Binding the edge of a β-sheet poses two chemical problems at once: the partner must satisfy a row of backbone hydrogen-bond donors and acceptors, and its side chains must suit the surfaces on either side. The target here, a filamentous hemagglutinin N-terminal domain-containing protein from Gammaproteobacteria, offered such a strand, with loops nearby, to a 68-residue minibinder. All structures and binding outcomes described here were computed, and none was measured.

The target sequence was: MVRPDSQRGKRTSSKAGREGRFVLAASSTLMFAIASINAAMAAPTDAQFNPNEIKISQQGKTTLIDQSTQRAIINWKGFDVSADEAVRFNQPGVTSSTLNRVTAGQESVIAGRISAPGQVIIYNSNGVVFSGSAKVDVGSLITTTANISDEHFRQGKLIF

The starting binder was: EIELRLIDAEPVTLNGRRALRLRYRFRDDDDRPNRLDTIFIRRPDGKIFQIMLIGDEADADAEFAQIQ

Structure prediction before any mutation:
């Protein structure tokens, strides 16, 4: 359906705008590739973390990230969230923060849900792209193509 | 329906670096105001980095102030 309001019952609703809009994060080069493979964009993969700070489990299509410390760092090989997937950060409180550093050679695609009471930072030098189905329910979300040092992050200094 | 509304585009300086801050406004499913700020930072070698901030509109400027 090409029409933006296929359900013509109500035109004044503000409900759909967030879910139907996204920002394409292509900095200076647009690459169009038609992929004909079944890219089952699995939950974020190959996480490395301090087990005294982070425990990761899977419940159905939801990745559960339990964080016991105020600040924690997770290094991922890939961080993609399909439309039917979710990543839930269970942080100690609203002032908590999780740094997610992604080493994949391609952008991170967020099409599903990310949730946290506090701050979620996603670093990917190739960018982070949100699709129209994405749902972002966090206290604060930062995505960045510029890295941040472990030392500055743990000090609470957002230096990129 | 609801989509990103550009508020402004403002040149800023971040830790001595030239940057451009684009501020967008949108409303969530509960009709609460949110901000999406995109910052493009020029490195000394001429390459551009991008930082995106998403959150409640009430907290957006304070959060931007912490970015360096």
């Amino acid at each position: 359906m090409v029409r933006p309001d296929s359900q013509r019952g109500k035109r004044t609703s503000s409900k759909a705008g967030r879910e139907g809009r996204f920002v394409l994060a292509a900095s200076s080069t647009l690459m169009f590739a038609i992929a004909s493979i079944n890219a089952a964009m699995a939950a974020p993969t190959d996480a490395q973390f301090n087990p005294n700070e982070i425990k990761i489990s899977q419940q159905g299509k939801t990745t559960l990230i339990d964080q016991s410390t105020q600040r924690a760092i997770i290094n991922w090989k890939g961080f993609d969230v399909s439309a039917d997937e979710a990543v839930r950060f269970n942080q100690p409180g609203v002032t908590s923060s999780t740094l997610n550093r992604v080493t994949a050679g391609q952008e991170s695609v967020i099409a599903g849900r990310i949730s946290a009471p506090g701050q979620v930072i996603i670093y990917n030098s190739n960018g982070v792209v949100f699709s129209g189905s994405a749902k972002v329910d966090v206290g604060s979300l930062i995505t960045t193509t510029a890295n941040i040092s472990d030392e500055h992050f743990r000090q609470g200094k957002l230096i990129f | 329906e609801i989509e990103l509304r550009l508020i402004d585009a403002e040149p800023v300086t971040l830790n001595g670096r030239r940057a451009l801050r684009l501020r967008y406004r949108f409303r969530d499913d509960d009709d609460r105001p949110n901000r999406l700020d995109t910052i493009f930072i020029r490195r000394p070698d001429g390459k551009i980095f991008q930082i995106m901030l998403i959150g409640d509109e009430a907290d957006a400027d304070a959060e931007f102030a912490q970015i360096q």

In the starting model, the binder's fourth strand paired with the target, its Gln50, Met52 and Ile54 forming backbone hydrogen bonds to target Thr145, Thr143 and Leu141, respectively. The binder's tail lay along target Leu158 to Phe160. Each candidate was made from, and compared with, the best design up to that point, called the working design. Mutations always refer to the binder.

The first candidate changed methionine 52 to glutamate and isoleucine 67 to glycine. Met52 had rested against target Phe130, and Ile67 against target Leu158 and Phe160. Computed binding went down sharply, and the binder could not be placed reliably. Losing the tail's hydrophobic side chain was a plausible cause, although the glutamate may have contributed.

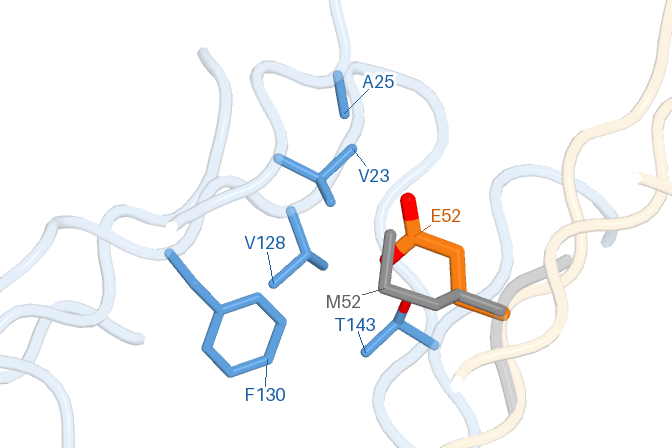
Methionine 52 to glutamate is overlaid on the earlier pose near target Phe130 and Thr143, with the old side chain gray, the new one orange and target residues blue. Only one of the repeated predictions is pictured each time, with dashes for its possible hydrogen bonds; the text goes by what most predictions agree on, which may be fewer bonds.

Next came leucine 53 to phenylalanine and glycine 55 to aspartate. The leucine had contacted target Ile142, while the glycine grazed target Gly139. Predicted binding was about the same. Phe53 kept the Ile142 contact, and Asp55 only brushed target Gly139 and Ser140. The binder shifted and traded contacts elsewhere, apparently for no net benefit, and neither mutation was kept.

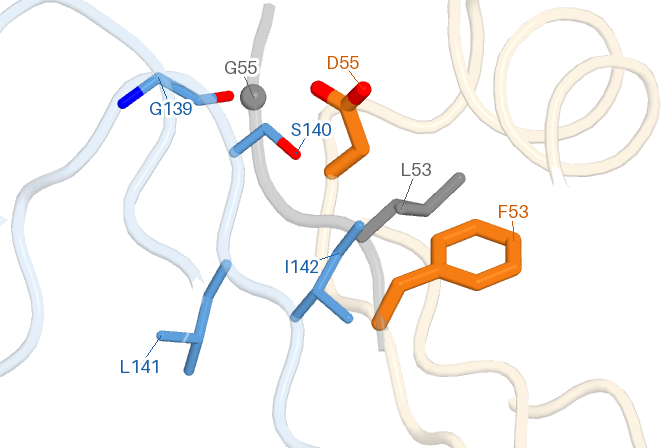
Leucine 53 to phenylalanine and glycine 55 to aspartate are shown beside target Gly139 through Ile142.

Methionine 52 to phenylalanine was paired with glutamine 68 to glycine. Met52 had lain on target Phe130, and Gln68 had leaned on target Ile159 while making backbone bonds to Leu158 and Phe160. The modelled interaction got much weaker. Phe52 retained only the strand's bond to target Thr143, and Gly68 only the bond to Leu158. A flexible glycine may have loosened the tail, but the two effects could not be separated.

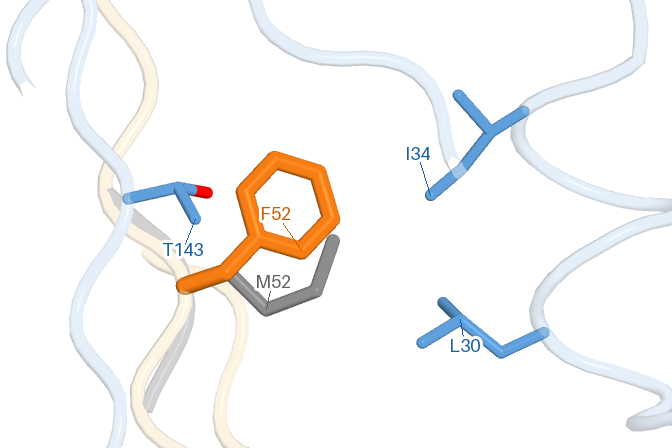
Methionine 52 to phenylalanine is shown with target Leu30, Ile34 and Thr143.

Another candidate changed aspartate 31 to serine, at a position with no lasting target contact, and phenylalanine 49 to valine, where the ring had covered target Thr145 and Ala146. Computed binding held roughly level, and the working design stayed as it was. Val49 still reached Ala146, which suggested that an aromatic ring was dispensable there.

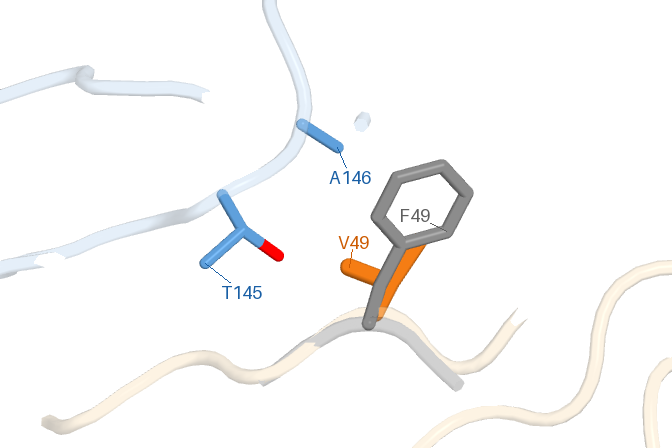
Phenylalanine 49 to valine appears next to target Thr145 and Ala146.

Leucine 4 to valine was tried with isoleucine 54 to histidine. Leu4 had no settled partner, whereas Ile54 met target Leu141 through both backbone and side chain. The result was neither a better nor a poorer predicted binder, and was set aside. His54 preserved both interactions, which probably explained the tolerance, and Val4 met target Met31 to no evident advantage.

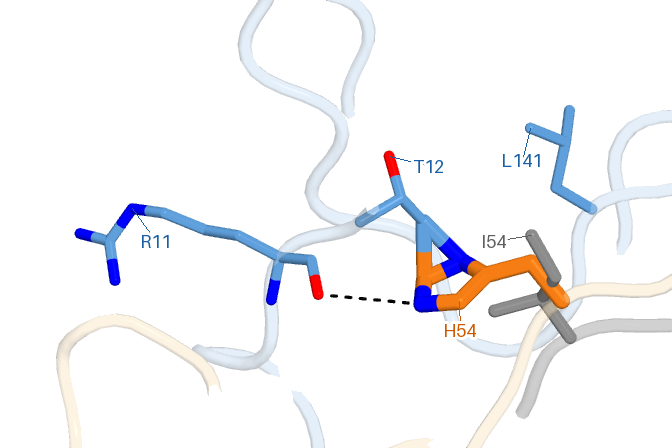
Isoleucine 54 to histidine is drawn with target Arg11, Thr12 and Leu141.

The following candidate changed glycine 55 to alanine, beside target Gly139, and glutamine 68 to tryptophan, where the tail held target Leu158 to Phe160. It was a far poorer predicted binder. Ala55 made only glancing contacts, and Trp68 had no stable hold on the target. The bulky indole may have been incompatible with the tail's backbone pairing.

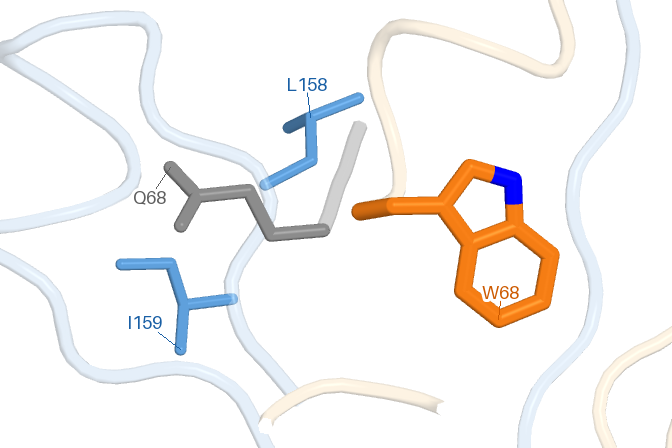
Glutamine 68 to tryptophan is shown near target Leu158 and Ile159.

Arginine 27 to asparagine accompanied glutamate 63 to lysine. Arg27 had made no regular contact, but Glu63, on the binder's helix, had hydrogen-bonded to target Ser140. Computed binding went down. Lys63 lay against Ser140 without that bond, and Asn27 found no partner, so a long, positively charged side chain at position 63 seemed the likelier cause.

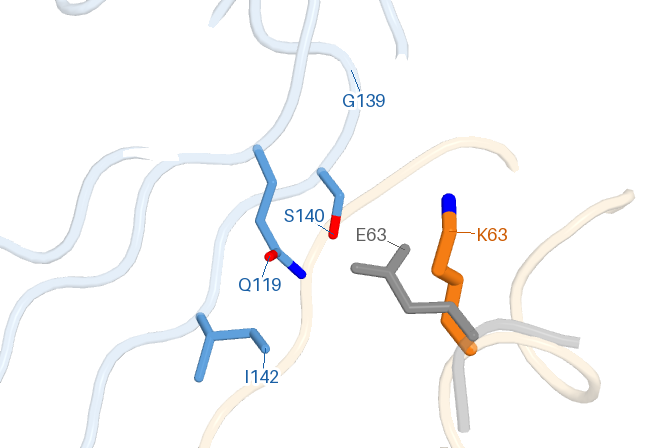
Glutamate 63 to lysine appears among target Gln119, Gly139, Ser140 and Ile142.

Near the amino terminus, isoleucine 2 to tyrosine and glutamate 3 to serine replaced residues without persistent target contacts. The modelled interaction was essentially unchanged, and neither mutation was retained. Tyr2 skimmed target Gly20, Phe22 and Lys135, and Ser3 bonded to the backbone of target Glu19. Such contacts may have gained little more than it cost to order a loose end.

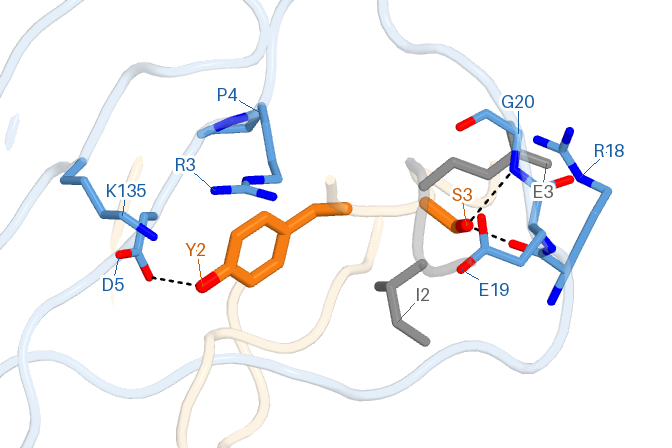
Isoleucine 2 to tyrosine and glutamate 3 to serine are shown with target residues including Glu19, Gly20 and Lys135.

Glutamate 3 to aspartate was then combined with arginine 17 to lysine. Of the old residues, only Arg17 had engaged the target, through a hydrogen bond to the Phe160 backbone. Computed binding scarcely moved, leaving the working design in place. Lys17 made the same bond, so either positively charged donor appeared adequate.

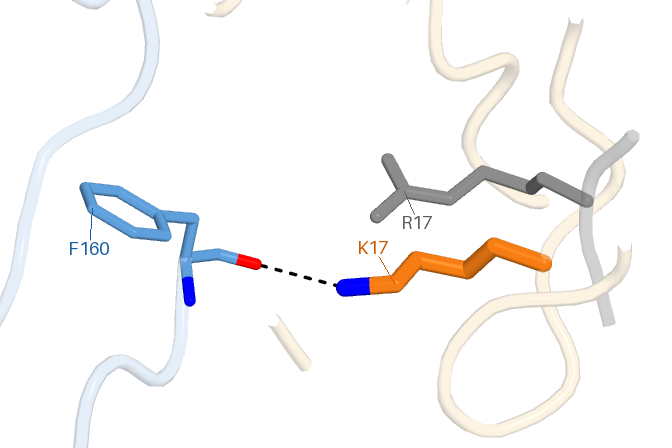
Arginine 17 to lysine is drawn beside target Phe160.

On the pairing strand, phenylalanine 49 to arginine and isoleucine 51 to tyrosine were tried together. Phe49 had covered target Thr145 and Ala146, and Ile51 had pressed against target Phe160. The modelled interaction became far weaker. No dependable placement emerged from which to read contacts. Tyrosine could have crowded Phe160, or arginine could have suited its surroundings poorly.

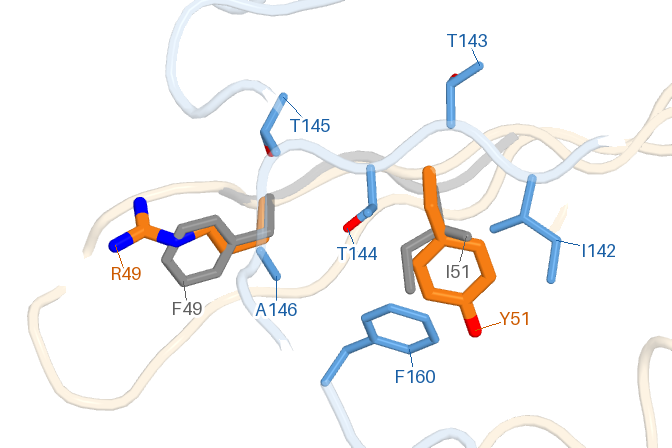
Isoleucine 51 to tyrosine and phenylalanine 49 to arginine are overlaid on the earlier pose near target Ile142 through Ala146 and Phe160.

A further candidate changed phenylalanine 49 to serine, over target Thr145 and Ala146, and glutamine 68 to methionine, alongside target Leu158 to Phe160. Computed binding went down steeply. Met68 kept the glutamine's contacts, whereas Ser49 hardly reached its neighbours. Lost packing at position 49 was one possible reason, though a cost from methionine could not be excluded.

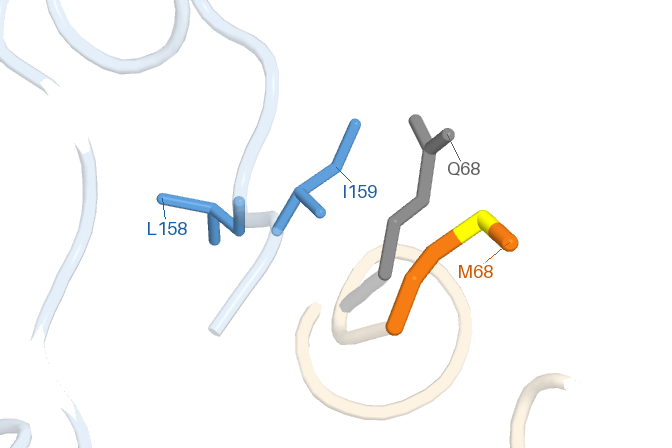
Glutamine 68 to methionine appears with target Leu158 and Ile159.

Aspartate 31 to serine, at a position without a steady partner, returned together with isoleucine 51 to valine, at the contact with target Phe160. This was a poorer predicted binder. Val51 still touched Phe160, but the binder moved and its Met52 left target Phe130. Because Ser31 had been tolerated earlier, suspicion fell on the valine, which may have filled the space less well.

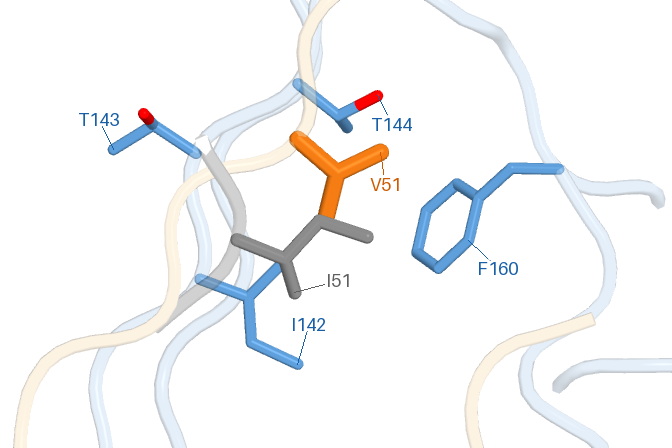
Isoleucine 51 to valine is shown among target Ile142, Thr143, Thr144 and Phe160.

Glutamate 1 to leucine was tested with glutamate 63 to phenylalanine. Glu1 had no fixed contact, while Glu63 had bonded to target Ser140. A much weaker modelled interaction followed. Leu1 grazed target Arg21, and Phe63 sat against Ser140 without a hydrogen bond, suggesting that a large nonpolar ring fitted this polar spot badly.

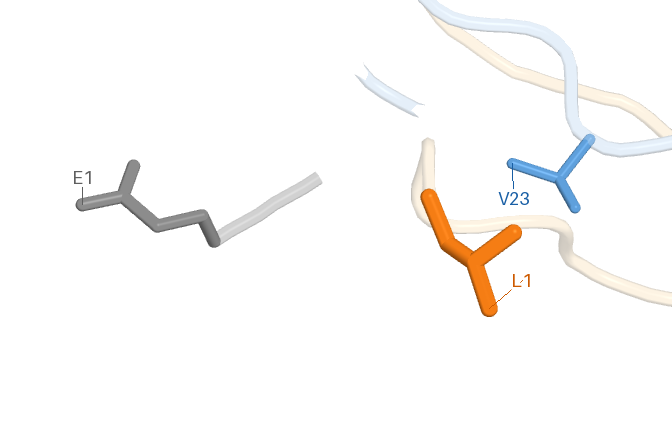
Glutamate 1 to leucine is drawn near target Val23.

The next mutations were glutamine 50 to arginine and glycine 55 to isoleucine. Gln50 had bonded through its backbone to target Thr145, and Gly55 had just reached target Gly139. Computed binding went up, and this candidate became the working design. Arg50 kept the backbone bonds and Ile55 settled against target Ser140, although binder Leu53 left target Ile142. The added packing at the strand's end could explain the gain, but neither mutation was tested alone.

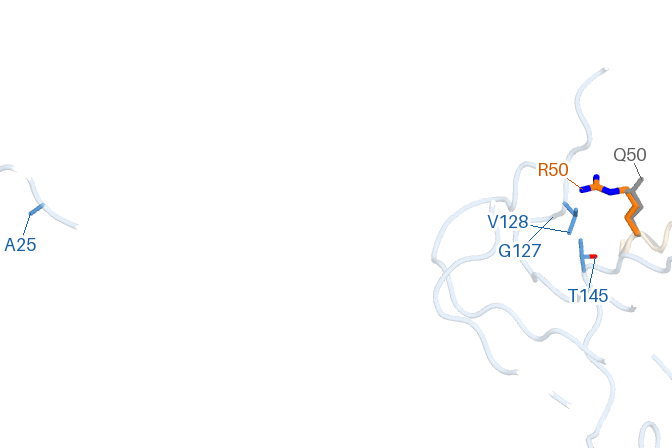
Glutamine 50 to arginine appears with target Ala25, Gly127, Val128 and Thr145.

On that background, phenylalanine 49 to tryptophan was joined by glutamate 63 to arginine. In the working design, Phe49 touched target Ala146 and Glu63 bonded to target Gln119 and Ser140. The modelled interaction got weaker. Trp49 still met Ala146, but Arg63 bonded only to Ser140, and binder Arg17 lost its bond to target Phe160. As with lysine, a long cation at position 63 may have been unfavorable.

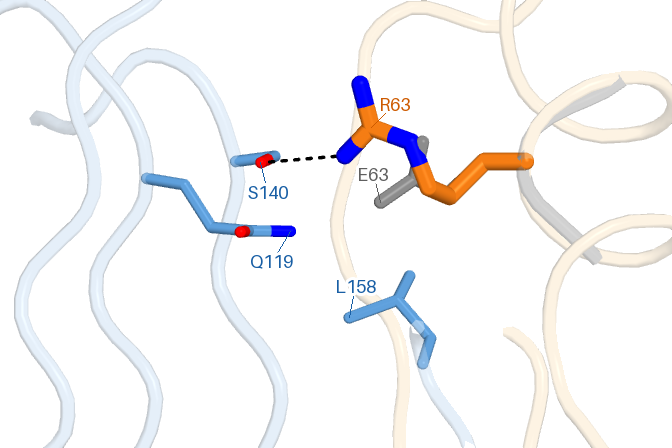
Glutamate 63 to arginine is shown with target Gln119, Ser140 and Leu158.

Phenylalanine 49 to aspartate and methionine 52 to aspartate replaced side chains that had rested on target Ala146 and Phe130, respectively. The candidate was a far better predicted binder and became the working design. Asp49 stayed against Ala146 and added a hydrogen bond to target Thr145, while Asp52 gave up Phe130 but kept its backbone bond to target Thr143. A short carboxylate is a good acceptor for a threonine hydroxyl, so Asp49 offered a possible explanation. The contacts revealed no benefit from Asp52, and the share of each remained unknown.

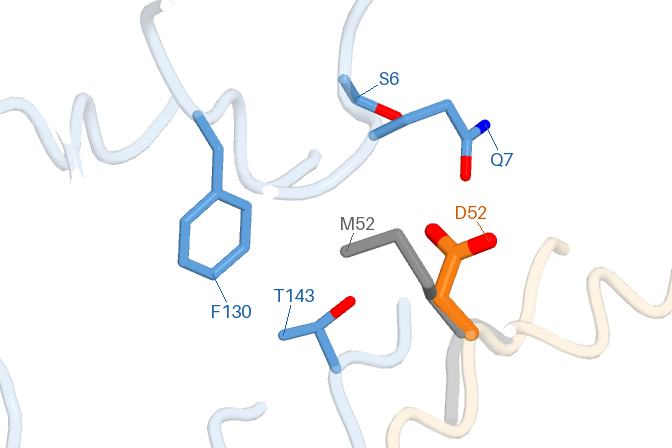
Methionine 52 to aspartate is drawn among target Ser6, Gln7, Phe130 and Thr143.

Isoleucine 2 to proline and phenylalanine 26 to tyrosine altered residues that had no consistent contact with the target. Computed binding stayed about where it was, and the mutations were not adopted. The new residues made no lasting contact either, which probably accounted for the result.

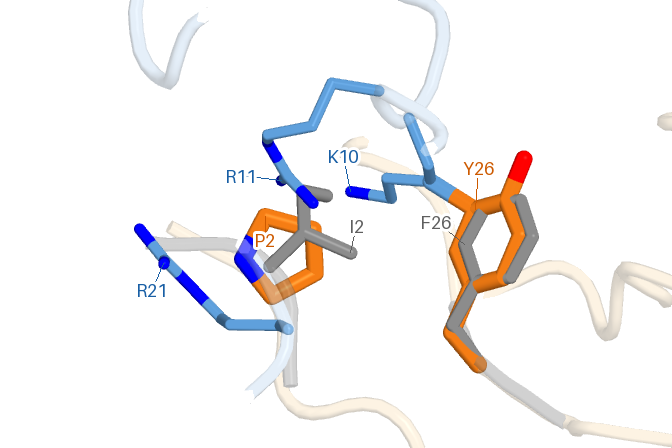
Isoleucine 2 to proline and phenylalanine 26 to tyrosine appear with target Lys10, Arg11 and Arg21.

Leucine 4 to phenylalanine was combined with glutamate 63 to alanine. Leu4 had lacked a steady partner, and Glu63 had bonded to target Gln119 and Ser140. The modelled interaction remained about as strong, so the working design stood. Ala63 lost both bonds, while Phe4 lay against target Val2 and Pro4. Either the new packing offset the loss, or those bonds mattered less than avoiding a bulky or positive side chain at position 63.

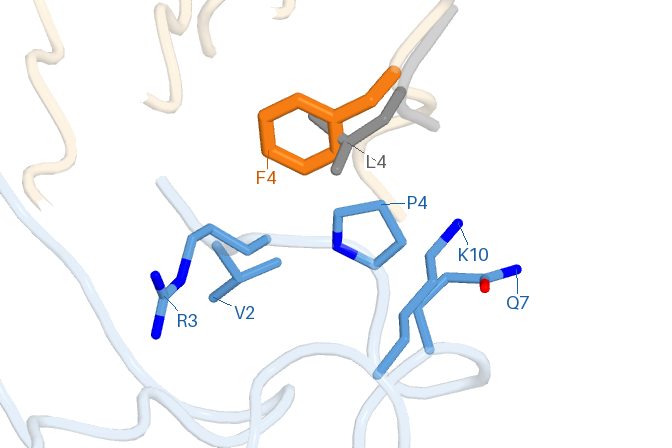
Leucine 4 to phenylalanine is shown near target Val2, Arg3, Pro4, Gln7 and Lys10.

The best design overall carried phenylalanine 49 to aspartate, glutamine 50 to arginine, methionine 52 to aspartate and glycine 55 to isoleucine. It was a far better predicted binder than the start, and its confidently modelled interface also included a salt bridge from binder Asp29 to target Lys135.

Its sequence was: EIELRLIDAEPVTLNGRRALRLRYRFRDDDDRPNRLDTIFIRRPDGKIDRIDLIIDEADADAEFAQIQ

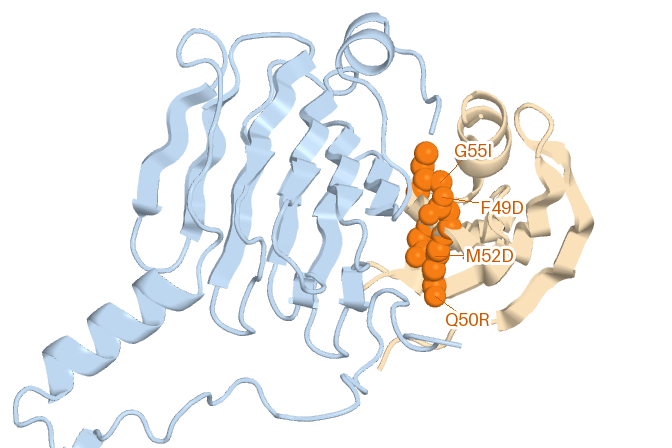
The whole final complex is shown with the target pale blue, the binder pale orange and the side chains that differ from the start as orange spheres.

Taken together, the predictions favored a binder whose positions 50, 52 and 54 paired through the backbone with target Thr145, Thr143 and Leu141, and none of these positions required a hydrophobic side chain. Aspartates at 49 and 52 were favored as a pair, as were arginine at 50 and isoleucine at 55. Around target Phe160, the preferred arrangement had isoleucines at binder positions 51 and 67, an arginine or lysine donor at 17, and glutamine at 68 pairing with the target backbone. Position 63 suited glutamate, with alanine tolerated alongside Phe4.

The predictions disfavored lysine, arginine or phenylalanine at 63, valine or tyrosine at 51, glycine at 67, and every replacement tried at 68. Serine, arginine or tryptophan at 49 and glutamate or phenylalanine at 52 also appeared only in poorer predicted binders, although all these warnings came from paired mutations. Extra contacts from the binder's amino terminus brought no clear computed gain.